# Fitting a nanobody to the helices of a DUF2508 protein

A lone tryptophan sits among histidine, phenylalanine, aliphatic and acidic side chains on a helical face of the target, a DUF2508 domain-containing protein from Bacillota.

Target sequence: MPKTAAREQHVNASDLSPEQQKLLRDVLKAREEWRAAHSYFNNASDPALVDHAILLLEAAERKYMFLLKEAKAQGLTVDAF

Starting nanobody: QVQLVESGGGLVQAGGSLRLSCAVSGRTSDILLVGWFRQAPGKEREFVATIEWIFGSTLYADSVKGRFTISRDTAKNMVFLQMNSLKIEDTALYYCAVLERGRGYKVLTPDSYSYWGQGTQVTVSS

This is the structural model for those sequences.
Amino acid sequence: MPKTAAREQHVNASDLSPEQQKLLRDVLKAREEWRAAHSYFNNASDPALVDHAILLLEAAERKYMFLLKEAKAQGLTVDAF
Amino acid sequence: QVQLVESGGGLVQAGGSLRLSCAVSGRTSDILLVGWFRQAPGKEREFVATIEWIFGSTLYADSVKGRFTISRDTAKNMVFLQMNSLKIEDTALYYCAVLERGRGYKVLTPDSYSYWGQGTQVTVSS
Repeated sequence: MPKTAAREQHVNASDLSPEQQKLLRDVLKAREEWRAAHSYFNNASDPALVDHAILLLEAAERKYMFLLKEAKAQGLTVDAF
Repeated sequence: QVQLVESGGGLVQAGGSLRLSCAVSGRTSDILLVGWFRQAPGKEREFVATIEWIFGSTLYADSVKGRFTISRDTAKNMVFLQMNSLKIEDTALYYCAVLERGRGYKVLTPDSYSYWGQGTQVTVSS
């Protein structure tokens, strides 16, 4: 996902609707799931584990990118690394 | 279709360094991994390293870990292999290859990679 940001907007959690708060939590959880999948892929050496790890990584990436796109559409700022 | 062109190979003394480049063109939206394989005379192609296209997660063959670094520049559609502390056994024809999104990936074997470059020769001399 390309990052072309001239400006990021930070919003305190207390200013968010309940739906926006859940979206932010979901984005952060998806980021942690991606970090776990990334570490698993980086450290796999058994061919069967490597093949499993790339499936998990692909799934985690798709979920994270989808949620980031949703957050950006609502004006929420989430730093992505 | 995806096209791949390798460059940067050459003759280098043991202990030296080379940097290989792979220019990726065509339809890049379905790329999951871009990897490097190598083939020495009389041997099968063997996995060297791979990088996940979107977020840059990497995986290395044990024989090159700590000496080789794979990287990519998605704005320029380039993948690189920095090869340091080269050994005579690193002599081979080096290929870049693309693994596209799909089911049943075999990351460490050539069979799951659907597009290949023509290769660039690396020769390490004593």

Nothing here is measured: structures and binding effects alike are predictions. Numbering runs sequentially along each chain, not by an antibody scheme. Each variant is made from, and compared with, the best design so far, called the reference.

## CDR1 and CDR2 on the helical face

Computationally, the binder carrying L33->W binds less well than the reference. Binder L33, in CDR1, rests against target I54, whereas the tryptophan variant cannot be placed reliably. The indole may be too bulky for this spot.

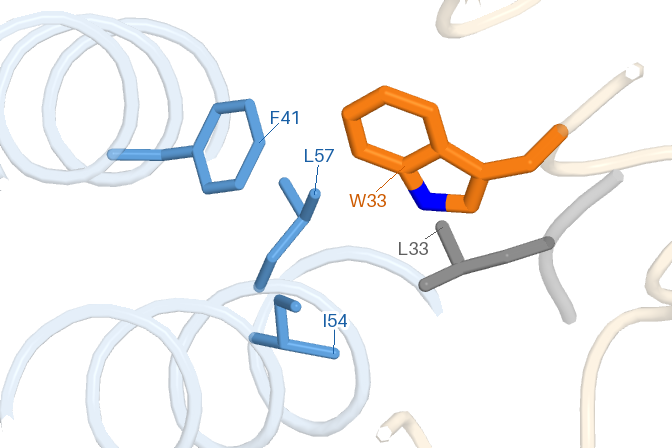
Binder edit L33->W beside target F41, I54 and L57, with the old side chain gray, the new one orange and target residues blue. Here and below, any dashes link polar atoms that lie close in one sampled model; the text goes by what most predictions agree on, which may be fewer bonds.

Predicted affinity for F55->Y/L59->I is compromised. In CDR2, F55 lies against target W34, E61, Y64 and M65, while binder L59 meets target F41 and V50. With no dependable model of the new complex, the added hydroxyl and the shifted branch are both suspects.

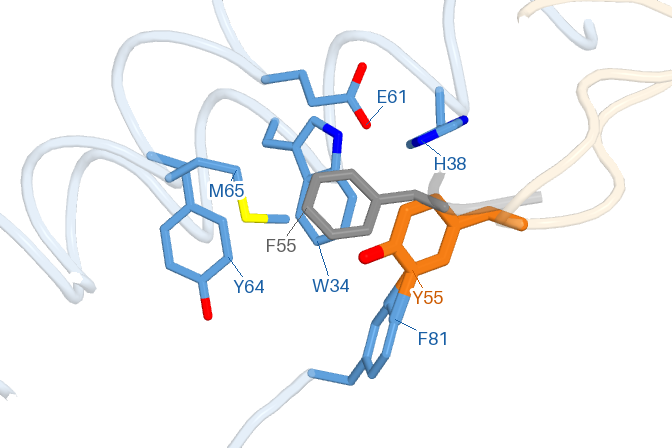
Binder edit F55->Y among target W34, E61, Y64 and M65.

By the model's reckoning, E52->Y/I54->S/S57->A makes a stronger binder, and it becomes the reference. Binder E52 holds a negative charge close to target E61. Tyrosine replaces that with a hydrogen bond, keeps the contact with target L57 and reaches target I54. Binder S54 also hydrogen-bonds to target E61, where the old isoleucine leans on target M65. Binder A57 gives up a hydrogen bond to target H38 but stays against H38 and F41, and binder R101 stops packing against target E58. Relieving repulsion plausibly helps, though this variant cannot apportion credit.

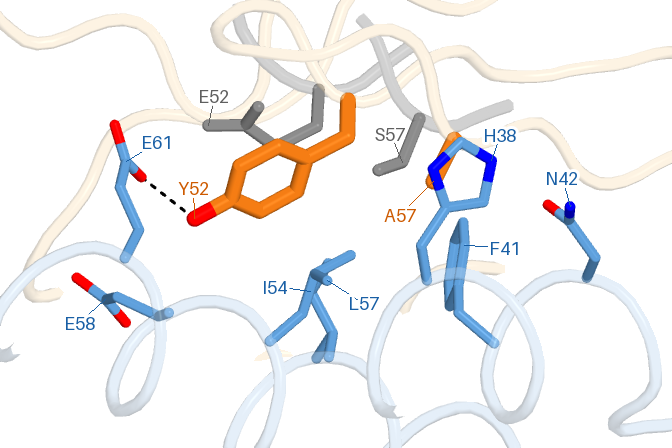
Binder edits S57->A and E52->Y with target H38, F41, I54, L57 and E61.

With Y52->I, predicted binding appears sharply diminished. Binder Y52 touches target I54 and L57 and hydrogen-bonds to E61, but the isoleucine variant finds no convincing fit. Hydrophobicity alone seems insufficient without tyrosine's reach and hydroxyl.

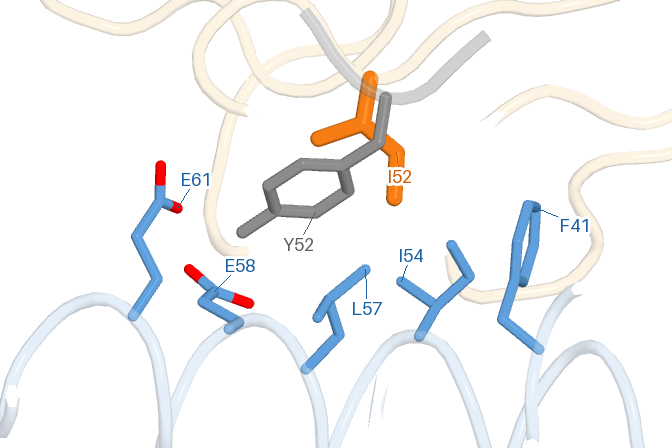
Binder edit Y52->I near target I54, L57 and E61.

## The acidic residues and their neighbors

In computation, S54->R/A57->H/R101->H compares very unfavorably with the reference. There, binder S54 hydrogen-bonds to target E61, binder A57 nestles against target H38 and F41, and R101 in CDR3 forms salt bridges with target E58 and E61. The variant's placement is uncertain, so crowding in CDR2 and lost charge pairing are only candidate causes.

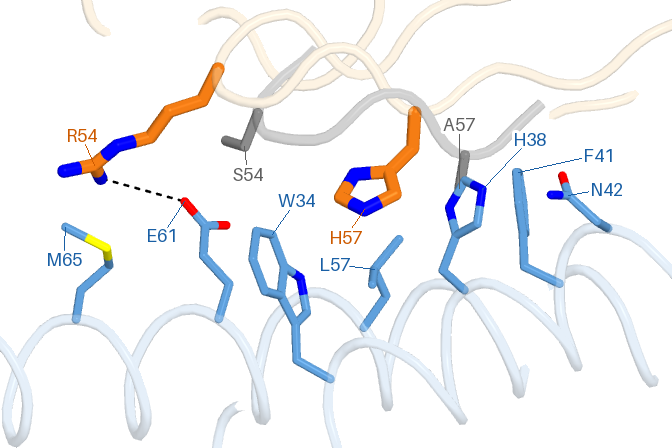
Binder edits A57->H and S54->R near target W34, H38, F41 and E61.

Modelled affinity for E100->R/K106->R is improved, and both CDR3 edits are carried forward. Binder position 100 makes no lasting target contact before or after, and either residue at 106 forms a salt bridge with target D51. The contacts therefore do not explain the gain, although a more positive loop may suit this acidic surface.

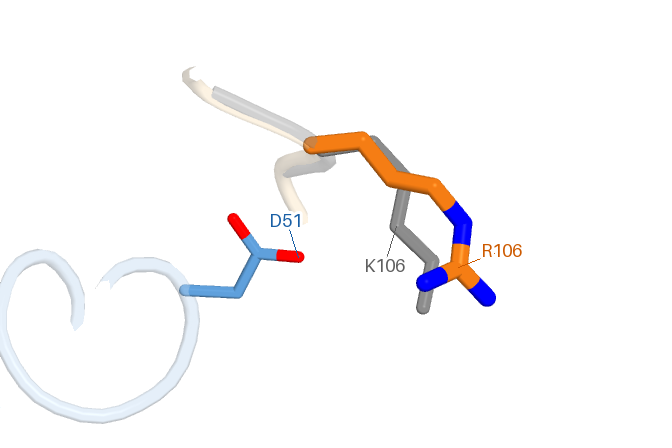
Binder edit K106->R beside target D51.

The model reckons L33->W/Y52->N/F55->Y a much weaker binder, with no settled position on the target. In the reference, binder L33 meets target I54, binder Y52 bonds to target E61, and binder F55 now lies against target W34 and F81. L33->W is already unfavorable alone, and asparagine probably cannot span the space tyrosine fills.

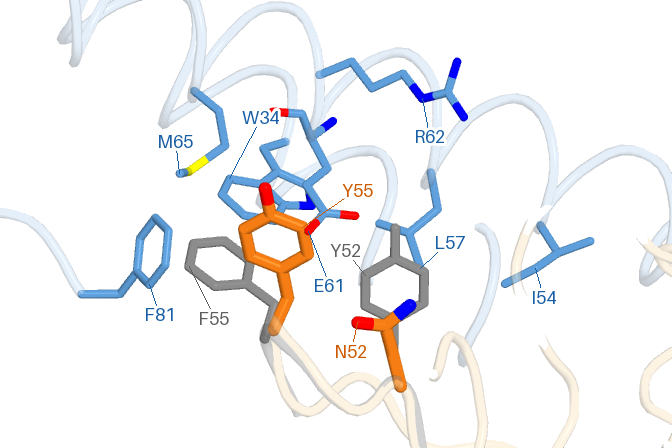
Binder edits F55->Y and Y52->N, laid onto the earlier design's pose, with target W34, L57, E61 and F81.

With T50->L/G56->T/R101->Y, computed binding falls steeply. Binder T50 and G56 only graze target F41 and H38, respectively, while binder R101 pairs with target E58 and E61. No trustworthy arrangement emerges for the variant. Tyrosine cannot supply those salt bridges, but the added bulk in CDR2 could also be responsible.

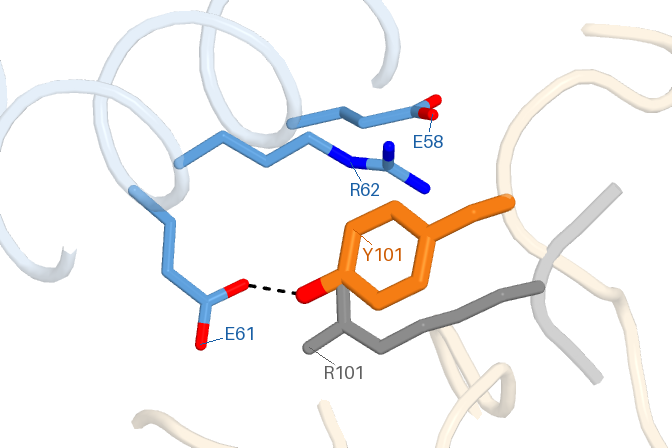
Binder edit R101->Y facing target E58, E61 and R62.

The binder carrying F55->P/L59->E/R101->L is computed to bind far less well than the reference, and its contacts are unresolved. The edits remove a ring from target W34 and F81, put a charge where leucine meets target F41 and V50, and take away the cation serving target E58 and E61. Any of these could be costly.

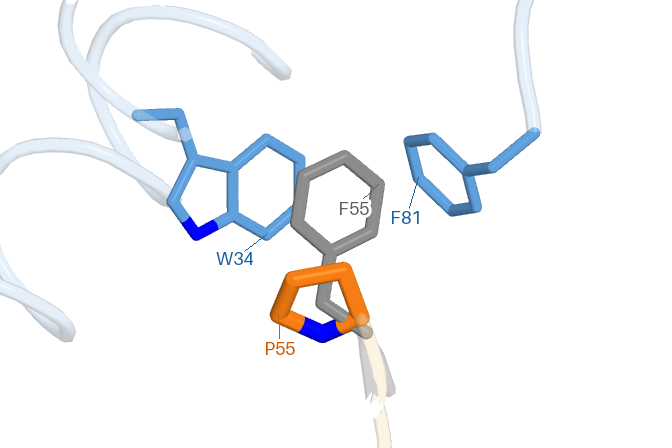
Binder edit F55->P, laid onto the earlier design's pose, with target W34 and F81.

Expected affinity for Y52->Q/Y105->K is severely compromised. Binder Q52 still hydrogen-bonds to target E61 and touches L57, but no longer packs against target I54 or E61. In CDR3, Y105 covers target I54, L55 and E58 and hydrogen-bonds to E58, whereas lysine keeps the I54 contact and forms a salt bridge with E58. Both positions retain polar partners, which suggests that the lost ring packing matters.

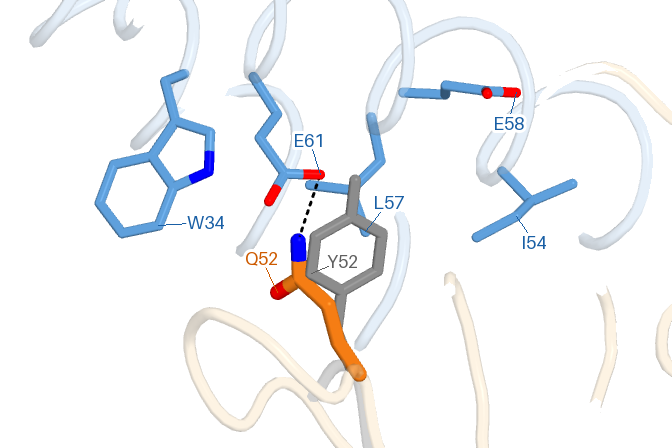
Binder edit Y52->Q with target I54, L57 and E61.

## The patch around target P47 and V50

By the model's estimate, L108->V is a weaker binder than the reference. L108 in CDR3 reaches target P47 and V50, while valine holds no consistent contact. One carbon shorter, it apparently falls short of this nonpolar patch.

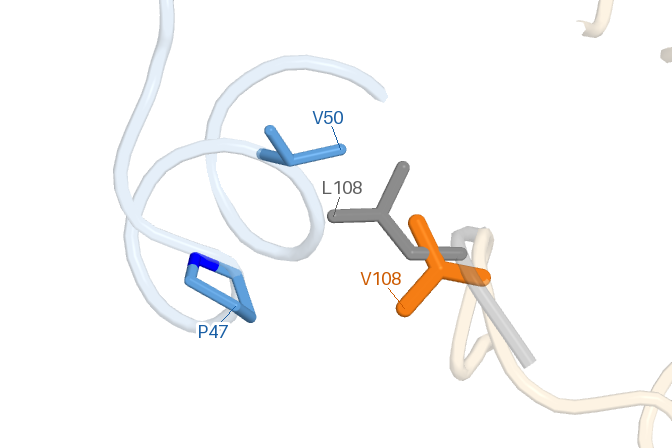
Binder edit L108->V beside target P47 and V50.

## Target W34, H38 and the surrounding face

In the presence of Y52->E/A57->S/R106->K, predicted binding appears diminished. All three edits restore starting residues. Binder E52 again brings like charge near target E61, and binder S54 loses its hydrogen bond to that glutamate. Binder S57 regains its bond to target H38, but binder K106 only brushes target D51. The recovered bond seems not to offset the losses.

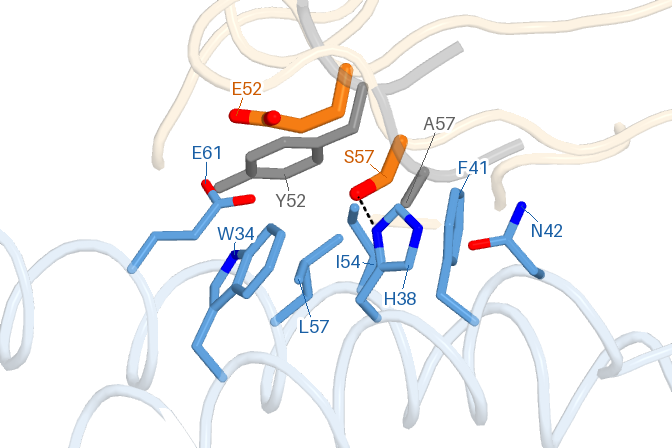
Binder edits A57->S and Y52->E with target H38, F41, L57 and E61.

Computationally, the binder carrying F55->G binds far more favorably and becomes the reference. The phenyl contacts with target W34 and F81 disappear, and the glycine backbone hydrogen-bonds to target H38. Binder Y52 leaves target I54, settles against target W34 and H38, and gains a hydrogen bond to W34. Removing the ring, or freeing the backbone, probably lets CDR2 seat more closely. A side chain can make contacts and still obstruct a better arrangement.

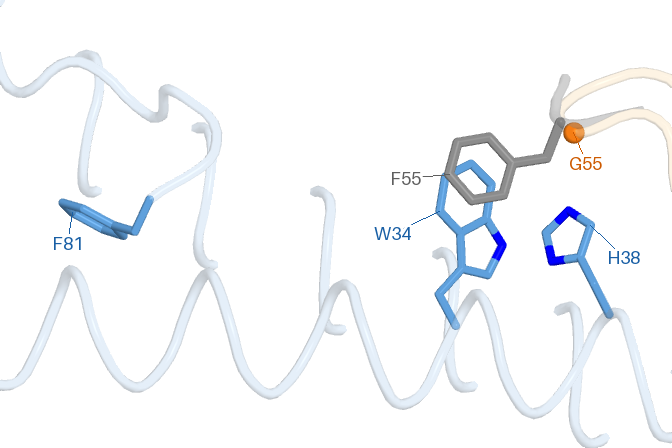
Binder edit F55->G with target W34, H38 and F81.

Predicted affinity for Y52->E is greatly reduced. Binder Y52 now contacts target W34, H38, L57 and E61, hydrogen-bonding to W34 and E61, while the glutamate variant has no reliable binding position. This single edit isolates the tyrosine's value, likely a mix of packing, hydrogen bonding and avoided repulsion.

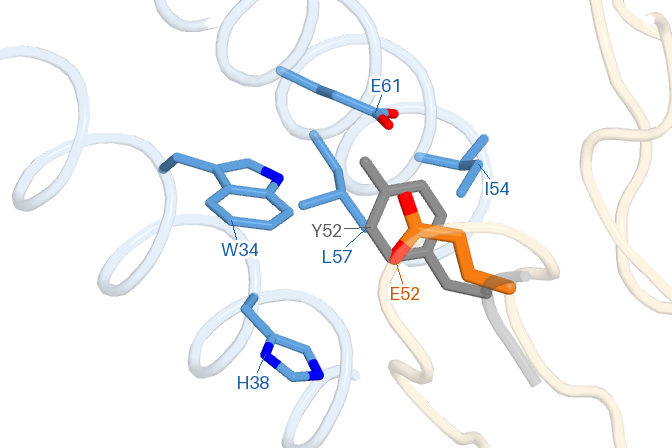
Binder edit Y52->E among target W34, H38, L57 and E61.

The model judges Y52->V/R101->H a much weaker binder. Binder V52 touches target H38, F41 and L57 but lacks tyrosine's hydrogen bonds, and binder A57 loses target F41. Binder H101 packs against and hydrogen-bonds to target E58, which also gains a bond from the backbone of binder G102. These contacts seem poor compensation for the tyrosine and for arginine's salt bridges.

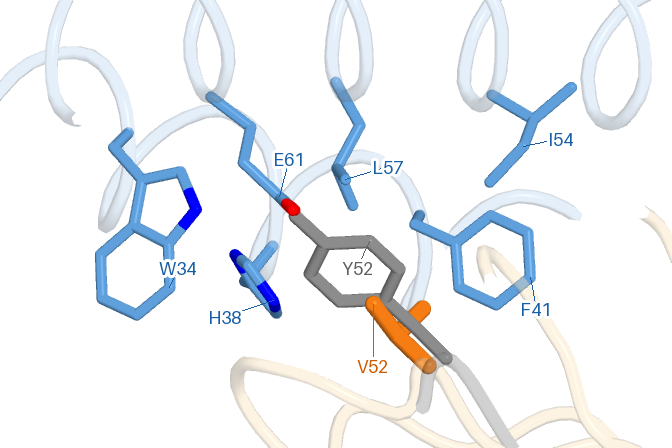
Binder edit Y52->V with target W34, H38, F41, L57 and E61.

With A57->W, modelled binding drops sharply. Alanine fits against target H38 and F41, whereas tryptophan lies on target L57. Binder T50 and L59 both lose target F41, and the backbone of binder T58 loses its hydrogen bond to target N42. The large ring probably lifts this stretch of CDR2 away.

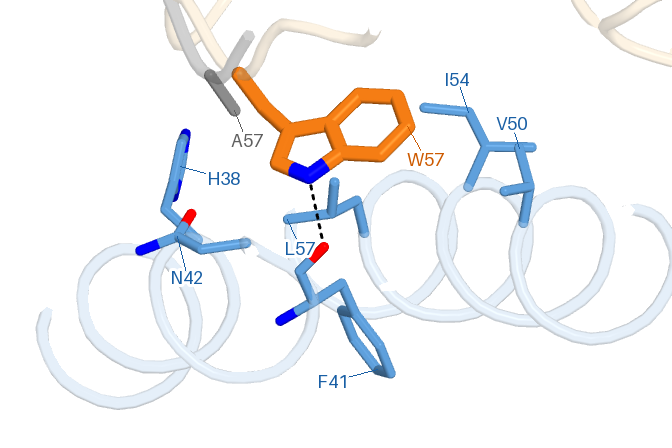
Binder edit A57->W with target H38, F41, N42 and L57.

In computation, G56->S/Y105->F compares unfavorably with the reference. Binder S56 skims target H38, as glycine does, and also N42. Binder F105 keeps target L55, trades target I54 for D51, and lacks tyrosine's hydrogen bond to target E58. The backbone of binder G102 gains a bond to E58, but binder G55 loses its bond to target H38, and the salt bridges from binder R101 and R106 to target E58 and D51 break. The hydroxyl may help position CDR3, though the serine could equally contribute to the loss.

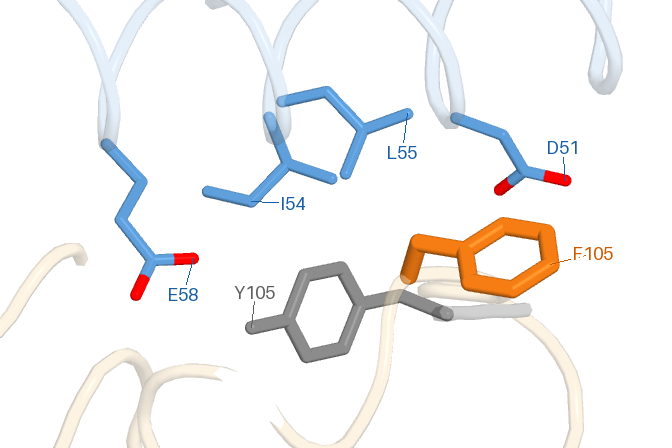
Binder edit Y105->F with target D51, I54, L55 and E58.

## The interface as a whole

The best design carries E52->Y/I54->S/F55->G/S57->A/E100->R/K106->R. It is predicted to bind far better than the starting nanobody, and its interface is modelled with confidence.

Final sequence: QVQLVESGGGLVQAGGSLRLSCAVSGRTSDILLVGWFRQAPGKEREFVATIYWSGGATLYADSVKGRFTISRDTAKNMVFLQMNSLKIEDTALYYCAVLRRGRGYRVLTPDSYSYWGQGTQVTVSS

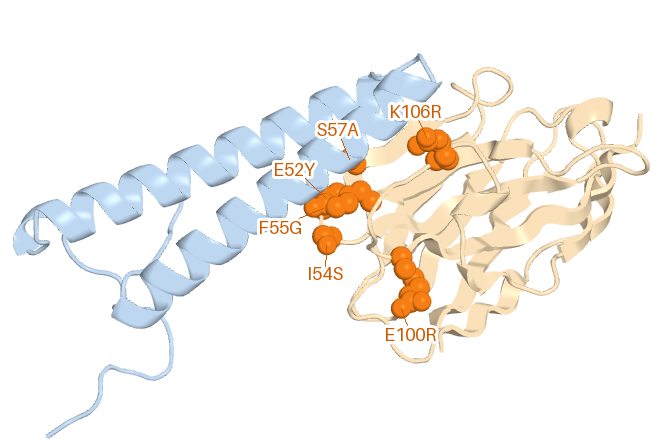
The final complex, with the target pale blue, the binder pale orange and side chains that differ from the start as orange spheres.

In CDR2, the predictions favor a tyrosine at binder position 52, packed against target H38 and L57 and hydrogen-bonded to W34 and E61. Small residues follow it: glycine at 55 offers its backbone to target H38, alanine at 57 fits against target H38 and F41, and serine at 54, never tested alone, bonds to target E61.

In CDR3, they favor arginines at 101 and 106 facing target E58, E61 and D51, and a tyrosine at 105 that combines packing with a hydrogen bond. These preferences, like that for binder R100, rest on combined edits. Binder leucines at 33, 59 and 108 cover the nonpolar surface of target I54, F41, V50 and P47.

The predictions argue against an acid or a purely aliphatic side chain at binder position 52, tryptophan at 33 or 57, and shortening L108. Every variant that gives up binder R101 also fares much worse, though always alongside other edits.